The starting design is an antibody Fv that sits across several helices, and the loops between them, of a DUF3775 domain-containing protein from Chromatiaceae.

Target sequence: MLHIRLEALCFIIAKAREFQAKEGVVIPESPENPSDDWAMQVLADHGNDYSVREIQDTLAEFNGRQRAELIALMWLGRGDYDIEEWEVAVDDALGDLSVRAAEYLLAHPMVSDYLEEGLIAHGYYCNE

Starting design: VH: EVTLKESGPALVKPTQTLTLTCTFSGFSFSDEGVTLGWIRQPPGKALEWLANIHRKGFTSYNPSLKNRLTISKDTSKNQVVLTMTNMDPVDTATYYCARLRQRILAVWGQGTMVTVSS VL: DIQMTQSPSSLSASVGDRVTITCLASEDIIGDLAWYQQKPGKAPKLLIYAASKLESGVPSRFSGSGSGTDYTLTISSLQPEDFATYYCQQVERRPYTFGGGTKVEIK

Predicted starting complex, target first:
């Protein structure tokens, strides 16, 4: 059983997907003018990315169990655990890792897909 | 203080089944986050993870050995039992019981040496 | 599986030397690395977790560093009790694999 509201999970997935889409932008091979470089400079500086900030703010309201569940969802979706092992995955995510959950999750390039697959394994779907 | 102690036979013949017991103190399966594991080390070689058992009874096994391993627990005796079938001389190793903290092997038993030979 | 490559496999050093051991992961493990010390005939002992966090009771001459795929254990001033074999272990992705070990011997 998940202790995170579905709306919060779907929000996090959507924001992580937005962040990942920005990092996947293909750099033009030969830009003809300086304005083309501006977009690449903005993408290279993700320190204050709005999607990242919204995920951080959401997780700041989570307790330790909820943060551990979010990490365990990614692991489940990545295939590290079977759904029957849910409580093992949550216990493995508690402690130091759950304290830094936002940093940890956002360091994974496919985190939005993994979270979505983990959610599906629990029998839930985000609308769309 | 958390302690773990492995016990079992020092010598096993090829094809026999090995049974090892880990007796622990300082915690119980009623505590949160309790997982115990078995690790082995052949003489002069690297450590190899074998199996884990979680407080709620869920188990996991090294895929290369899954068909040979069974891990179980006895909550009332504070024990974990590992069974390994069809022993072979390559299975000669020191076998360790350990308590995990999250995913790391935080506290180890002293280990028990098991020799497999005719 | 994530392979862990430890180097060197052995080294000789004198008391007081600075010793550095490296561990390379076959893919990014995001700081999810532990270091263990094992003396002959004894069980391994946890030294460092989360790449750089010192386990309680471990002397401050031990330190860990690294990120991504590259990790290092450093002993700033080797003591007689530090002659042992050292193992890394990644704990990012199951199965949690060990390095091959680094034996530190008296020169």
């Amino acid at each position: 059983m998940l202790h995170i509201r579905l709306e919060a999970l779907c929000f996090i997935i959507a924001k992580a997907r937005e962040f990942q889409a920005k990092e996947g932008v293909v750099i033009p091979e030969s830009p003809e003018n300086p304005s083309d470089d501006w977009a690449m400079q903005v993408l290279a500086d993700h320190g204050n990315d709005y999607s990242v900030r919204e995920i951080q703010d959401t997780l700041a309201e989570f307790n330790g169990r909820q943060r551990a569940e979010l990490i365990a969802l990614m692991w489940l979706g990545r295939g590290d655990y079977d759904i029957e092992e849910w409580e093992v995955a949550v216990d493995d995510a508690l402690g130091d890792l759950s304290v830094r959950a936002a940093e940890y999750l956002l360091a994974h390039p496919m985190v939005s897909d993994y979270l979505e697959e983990g959610l599906i394994a629990h029998g839930y779907y985000c609308n769309e | 203080e958390v302690t773990l102690k492995e016990s079992g036979p020092a010598l096993v013949k090829p094809t026999q089944t090995l049974t090892l017991t880990c007796t622990f103190s300082g915690f119980s399966f009623s505590d949160e986050g309790v997982t115990l594991g078995w690790i082995r080390q052949p003489p002069g070689k690297a450590l190899e993870w074998l199996a884990n058992i979680h407080r709620k009874g869920f188990t996991s096994y090294n895929p290369s050995l899954k068909n040979r391993l069974t891990i179980s627990k006895d909550t009332s005796k504070n024990q974990v039992v590992l069974t390994m079938t069809n022993m072979d001389p390559v299975d000669t190793a020191t076998y360790y019981c350990a308590r995990l903290r999250q995913r790391i092997l935080a506290v180890w038993g002293q280990g028990t040496m098991v020799t497999v030979s005719s | 599986d994530i392979q862990m490559t430890q180097s060197p496999s052995s080294l000789s050093a004198s008391v007081g030397d600075r010793v550095t051991i490296t561990c390379l992961a076959s893919e990014d493990i995001i700081g999810d690395l532990a270091w263990y010390q094992q003396k002959p005939g004894k069980a391994p002992k946890l030294l460092i977790y989360a790449a750089s966090k010192l386990e309680s009771g471990v002397p401050s001459r031990f330190s860990g560093s690294g990120s991504g795929t590259d990790y290092t254990l450093t002993i700033s001033s080797l003591q007689p009790e530090d002659f042992a074999t050292y193992y890394c272990q990644q704990v990012e992705r199951r199965p949690y694999t060990f390095g091959g070990g680094t034996k530190v011997e008296i020169k």

Residues are numbered sequentially along each chain, not by an antibody scheme. The heavy-chain loops cover an acidic stretch of the target that includes Glu87, Asp91 and Asp92, and reach its Trp75. The light-chain loops meet target Arg78, Asp80 and Tyr81, along with the helix bearing Arg100 and Tyr104. Every structure and every change in binding here comes from computation, not experiment. Each variant is built on the incumbent, the best design so far, and compared with it.

## Variant 1: heavy-chain R103V

Heavy-chain Arg103, in CDR-H3, rests against target Trp75 and Asp92. With valine in its place, predicted affinity is far lower, and the starting design remains the incumbent. The model cannot place the variant with confidence. A short, uncharged side chain probably lacks both the reach and the charge this site favors.

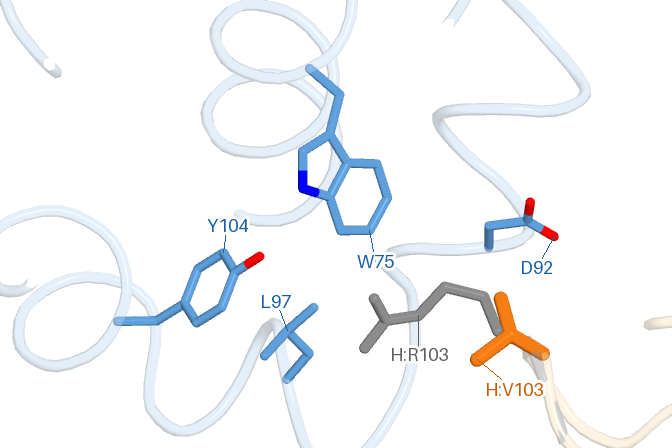
Heavy-chain R103V laid onto the earlier pose, with the old side chain gray, the new one orange, and target Trp75, Asp92, Leu97 and Tyr104 blue. Each close-up shows one of several predicted models, with close polar atoms joined by dashes; some don't hold up in repeat predictions, and the text doesn't count them.

## Variant 2: light-chain G31F

Light-chain Gly31, in CDR-L1, has no lasting contact with the target. The phenylalanine variant is predicted to bind better and becomes the incumbent. The new ring lies against target Arg100, while the pose shifts and light-chain Tyr96 loses its hydrogen bond to target Tyr81. The added packing surface seems to outweigh that loss.

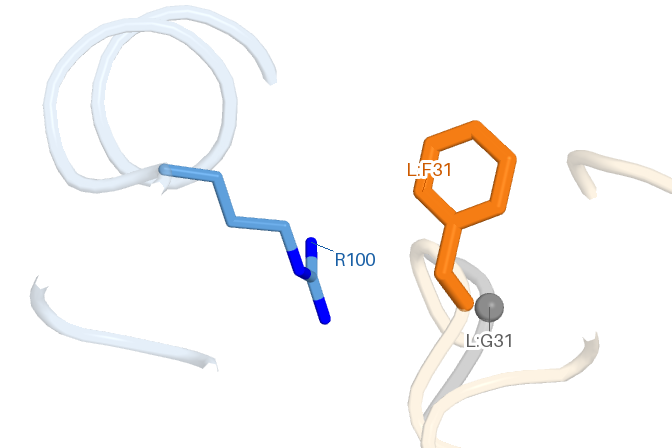
Light-chain G31F beside target Arg100.

## Variant 3: light-chain Y49E+E92D

Light-chain Tyr49, a framework residue, touches target Asp96. Light-chain Glu92, in CDR-L3, forms a salt bridge and a backbone hydrogen bond with target Arg78, and hydrogen bonds with Tyr104 and His108. The double swap scores about level with the incumbent and is not kept.

In a shifted pose, light-chain Glu49 sits near the like charge of target Asp96, and light-chain Asp92 retains only the salt bridge. Light-chain Asp32 replaces its neighbor Ile30 against target Tyr104. The contacts do not explain why these losses cost so little.

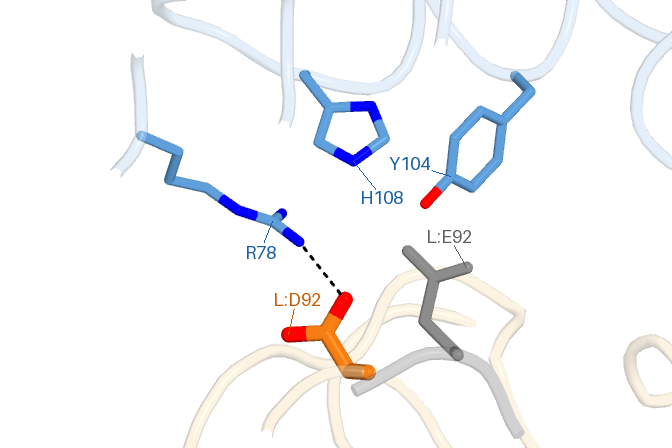
Light-chain E92D with target Arg78, Tyr104 and His108.

## Variant 4: light-chain R94K

Light-chain Arg94, in CDR-L3, pairs with target Glu85, leans on Tyr81 and hydrogen-bonds to the backbone of Asp80. Lysine makes the design less likely to bind, by the model, so arginine stays. The lysine only grazes Tyr81. Since the charge is unchanged, this pose probably relies on arginine's broad, hydrogen-bonding guanidinium group.

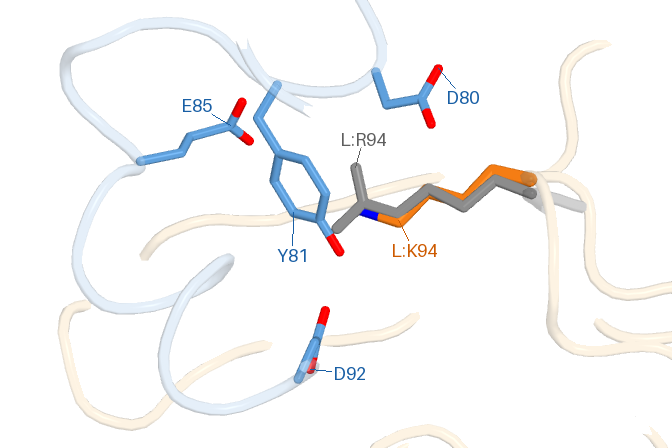
Light-chain R94K with target Asp80, Tyr81, Glu85 and Asp92.

## Variant 5: light-chain R93E

Light-chain Arg93, also in CDR-L3, forms a salt bridge with target Asp80 and lies against Arg78 despite their shared charge. The glutamate variant scores far below the incumbent and is dropped. No reliable pose emerges. The charge reversal likely turns attraction to Asp80 into repulsion, which nearby Arg78 does not offset.

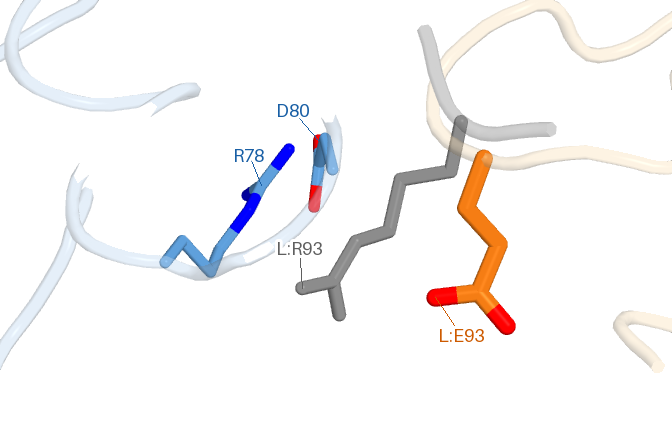
Light-chain R93E with target Arg78 and Asp80.

## Variant 6: heavy-chain Q102G + light-chain S52D

Heavy-chain Gln102, in CDR-H3, contacts target Asp92 and Leu94, while light-chain Ser52, in CDR-L2, has no regular partner. Predicted affinity is higher with the two swaps, and both pass into the incumbent.

Light-chain Asp52 forms a salt bridge with target Arg100, and heavy-chain Gly102 only skims the surface. Heavy-chain Arg103 gains a hydrogen bond to target Tyr81 and a salt bridge with Asp92, and heavy-chain Arg55 now pairs with target Glu87. Meanwhile, light-chain Arg94 loses its hold on target Tyr81 and Glu85. The new charge pair may help, or glycine may let CDR-H3 settle more closely, but neither swap is tested alone.

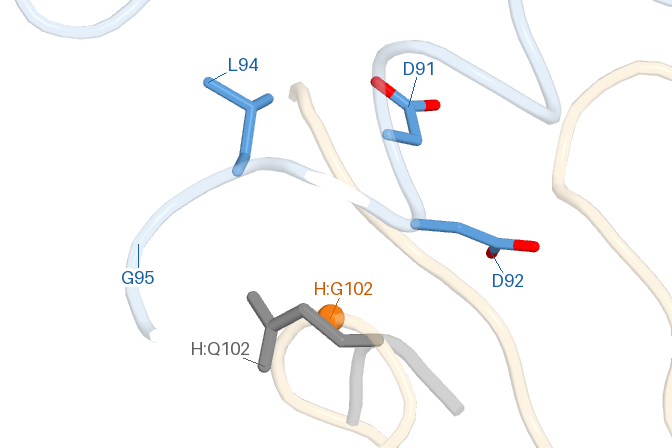
Heavy-chain Q102G with target Asp91, Asp92, Leu94 and Gly95.

## Variant 7: heavy-chain H54Y

Heavy-chain His54, in CDR-H2, nestles against target Glu87, Val88 and Asp91, hydrogen-bonding to the last. Tyrosine leaves predicted affinity about the same, and the incumbent stands. The new ring keeps only the Val88 contact, and heavy-chain Arg55 comes near the like charge of target Arg65. A new salt bridge between light-chain Arg94 and target Asp92 may compensate.

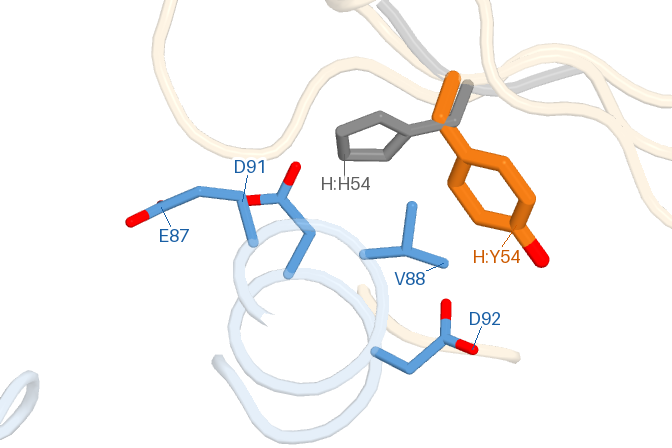
Heavy-chain H54Y with target Glu87, Val88, Asp91 and Asp92.

## Variant 8: heavy-chain T35V + light-chain I30G

Heavy-chain Thr35, in CDR-H1, just brushes target Asp92, whereas light-chain Ile30, in CDR-L1, fits against target Tyr104, Ala107 and His108. This variant is predicted to bind far worse and is set aside. Its placement on the target is uncertain. Losing isoleucine's nonpolar surface is a plausible cause, though the heavy-chain swap may contribute.

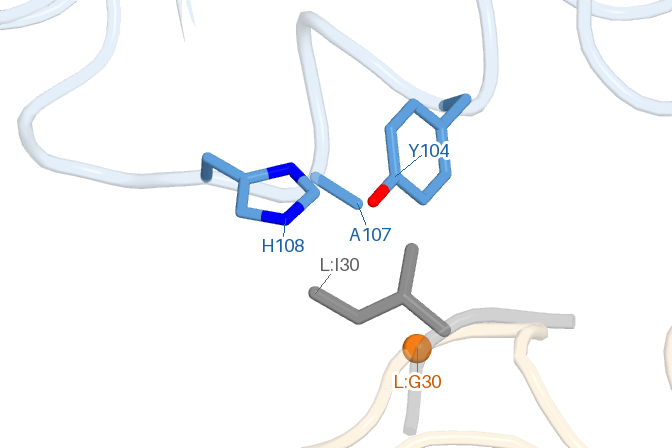
Light-chain I30G with target Tyr104, Ala107 and His108.

## Variant 9: heavy-chain R103N

Heavy-chain Arg103 now combines packing against target Trp75 with its hydrogen bond to Tyr81 and salt bridge to Asp92. By the model, the asparagine variant is far less likely to bind, so it is discarded. It finds no dependable pose. Asparagine can form hydrogen bonds, but it has no charge and is probably too short to span these partners.

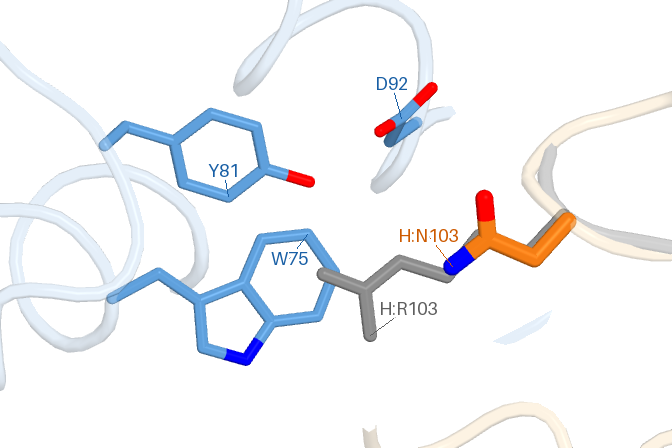
Heavy-chain R103N laid onto the earlier pose, with target Trp75, Tyr81 and Asp92.

## Variant 10: heavy-chain R103W + light-chain A50D

Heavy-chain Arg103 has the same partners as before, and light-chain Ala50, in CDR-L2, makes a backbone hydrogen bond to target Arg100. Together the swaps score far below the incumbent, and neither is kept. The modelled complex is too uncertain to read contacts from. Tryptophan's bulk may be a poor substitute for a flexible cation, but its effect cannot be separated from that of the aspartate.

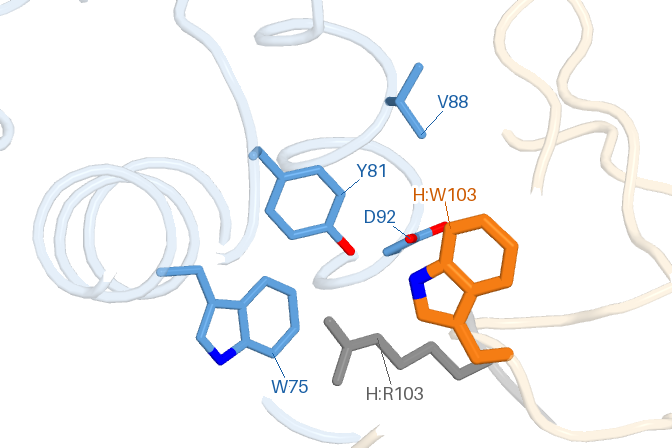
Heavy-chain R103W laid onto the earlier pose, with target Trp75, Tyr81, Val88 and Asp92.

## Variant 11: light-chain R94K

In the current incumbent, light-chain Arg94 has only glancing contact with target Asp80, Tyr81, Val88 and Asp92. The lysine variant is predicted to bind about as well and is not adopted. Lysine makes no consistent contact. The contrast with variant 4 suggests that a swap's cost depends on context, since this arginine now has little left to lose.

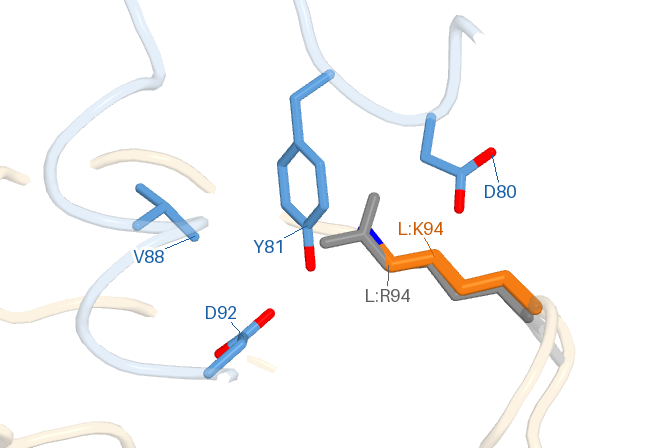
Light-chain R94K with target Asp80, Tyr81, Val88 and Asp92.

## Variant 12: light-chain F31N+R94W

Light-chain Phe31 now covers target Arg100, Glu103 and Tyr104, while light-chain Arg94 remains loosely engaged. Predicted affinity is lower for the pair, so the incumbent holds.

The asparagine scarcely reaches Arg100, and the tryptophan finds no stable partner. Losses elsewhere include the salt bridge from heavy-chain Arg103 to target Asp92 and the hydrogen bond from light-chain Ala50 to target Arg100. Removing the phenyl ring may loosen the wider interface, although the tryptophan could share the blame.

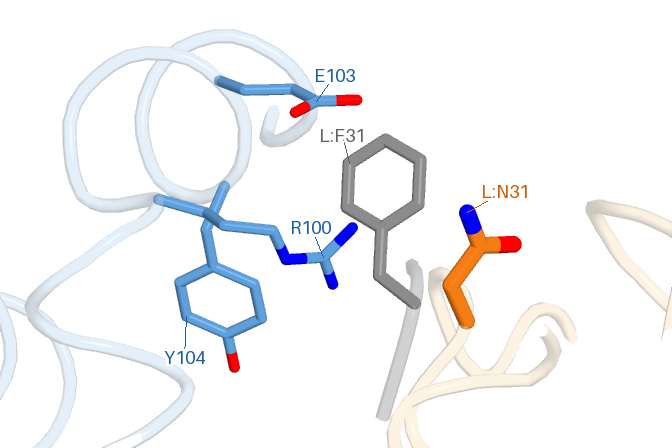
Light-chain F31N with target Arg100, Glu103 and Tyr104.

## Variant 13: heavy-chain R103Y

Tyrosine replaces heavy-chain Arg103 at its site among target Trp75, Tyr81 and Asp92. The variant is predicted to bind far worse, and arginine is retained. The model settles on no convincing arrangement. As with valine and asparagine, the likely shortfall is the lack of a positive charge on a long, flexible arm.

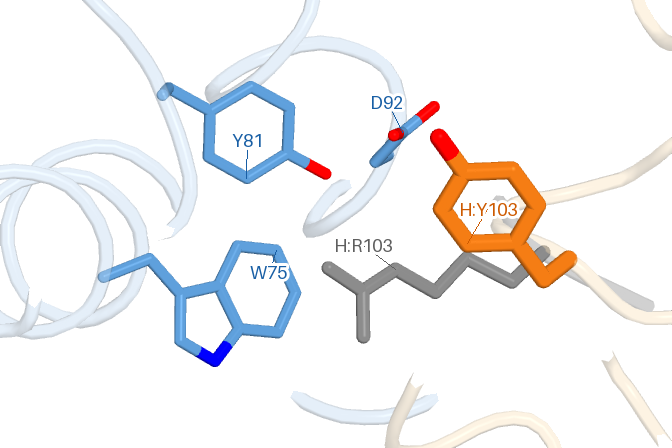
Heavy-chain R103Y laid onto the earlier pose, with target Trp75, Tyr81 and Asp92.

## Variant 14: light-chain D32M

Light-chain Asp32, in CDR-L1, pairs with target Arg100 in the starting design but lies against Leu97 in the incumbent. With methionine, predicted affinity is far higher, and this variant takes over. The new side chain contacts both target Leu97 and Tyr104, and heavy-chain Arg103 gains a salt bridge with target Asp80. A flexible nonpolar group probably suits this patch better than a carboxylate, which is costly to strip of water without a partner.

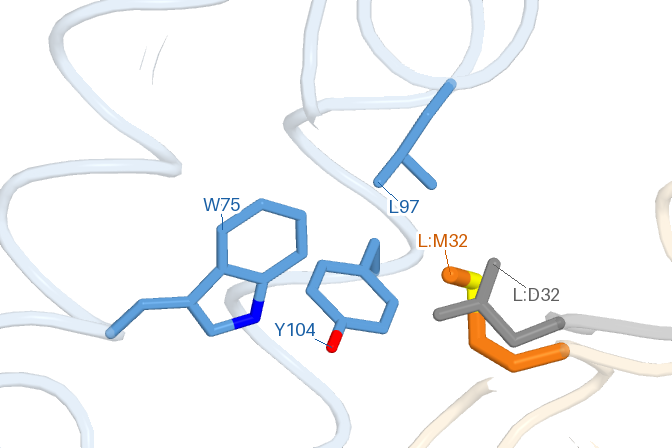
Light-chain D32M with target Trp75, Leu97 and Tyr104.

## Variant 15: light-chain F31L+D52S

Light-chain Phe31 touches target Leu97, Arg100, Glu103 and Tyr104, and light-chain Asp52 pairs with that same arginine. The variant scores below the incumbent and is not carried forward. The leucine instead meets target Asp37 and Ala39, outside the usual site, and the serine hardly touches Arg100. Both swaps plausibly weaken the grip around Arg100, in unknown shares.

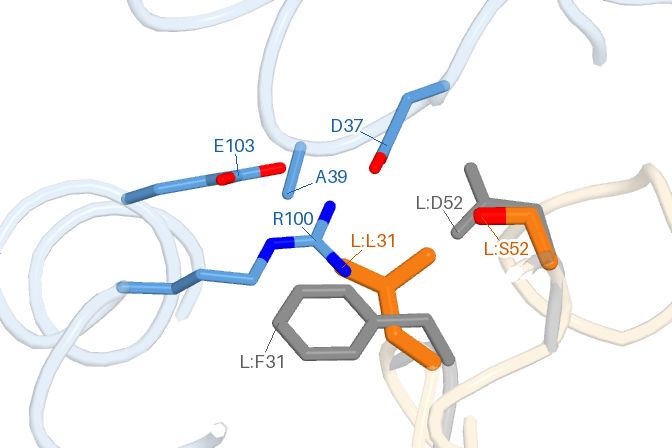
Light-chain F31L+D52S with the old binder laid onto the new pose, showing target Asp37, Ala39, Arg100 and Glu103.

## Variant 16: heavy-chain H54P

Heavy-chain His54 still contacts target Glu87, Val88 and Asp91. Proline makes binding less likely, by the model, and histidine stays. Like tyrosine, proline keeps only the Val88 contact, so the lost hydrogen bond alone is an unlikely explanation. Here, though, heavy-chain Arg55 also lets go of target Glu87, and heavy-chain Phe58 of target Val88. Proline's constrained backbone may distort CDR-H2.

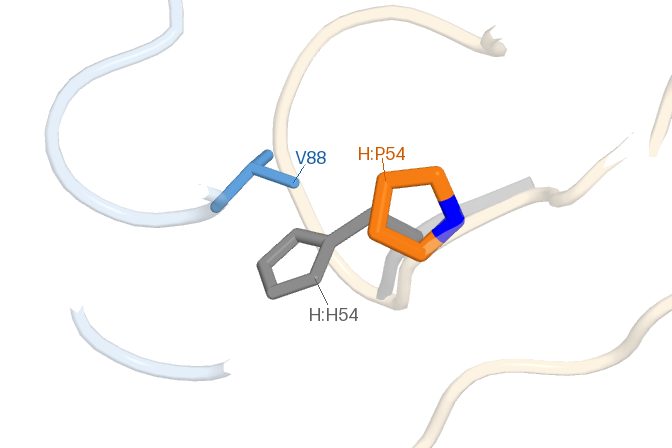
Heavy-chain H54P with the old binder laid onto the new pose, showing target Val88.

## The final design

Variant 14 ranks highest in the series. It carries heavy-chain Q102G and light-chain G31F+D32M+S52D, has a confidently modelled interface, and is predicted to bind far better than the starting design.

Final sequence: VH: EVTLKESGPALVKPTQTLTLTCTFSGFSFSDEGVTLGWIRQPPGKALEWLANIHRKGFTSYNPSLKNRLTISKDTSKNQVVLTMTNMDPVDTATYYCARLRGRILAVWGQGTMVTVSS VL: DIQMTQSPSSLSASVGDRVTITCLASEDIIFMLAWYQQKPGKAPKLLIYAADKLESGVPSRFSGSGSGTDYTLTISSLQPEDFATYYCQQVERRPYTFGGGTKVEIK

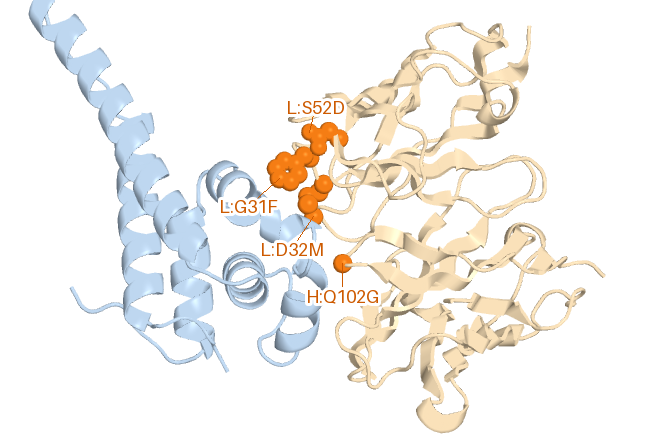
The whole final complex, with the target pale blue, the binder pale orange, and side chains that differ from the start as orange spheres.

## What this target wants

The predictions favor long, positive side chains facing the target's acidic surface. The clearest case is heavy-chain Arg103, which engages target Trp75, Asp80, Tyr81 and Asp92. Light-chain Arg93 also pairs with target Asp80, and heavy-chain Arg55, though never swapped, bridges to target Glu87 and Asp91.

Around target Leu97 and Tyr104, they favor nonpolar packing from light-chain Met32, Phe31 and probably Ile30. Light-chain Asp52, facing target Arg100, and heavy-chain Gly102 are supported as a pair. The model tolerates tyrosine at heavy-chain position 54, and lysine at light-chain position 94 once the arginine there is disengaged.

The predictions argue against a neutral residue at heavy-chain position 103, an acid at light-chain position 93 or against target Leu97, and proline at heavy-chain position 54. Smaller side chains at light-chain positions 30 and 31 also look unfavorable, though much of that evidence comes from paired swaps.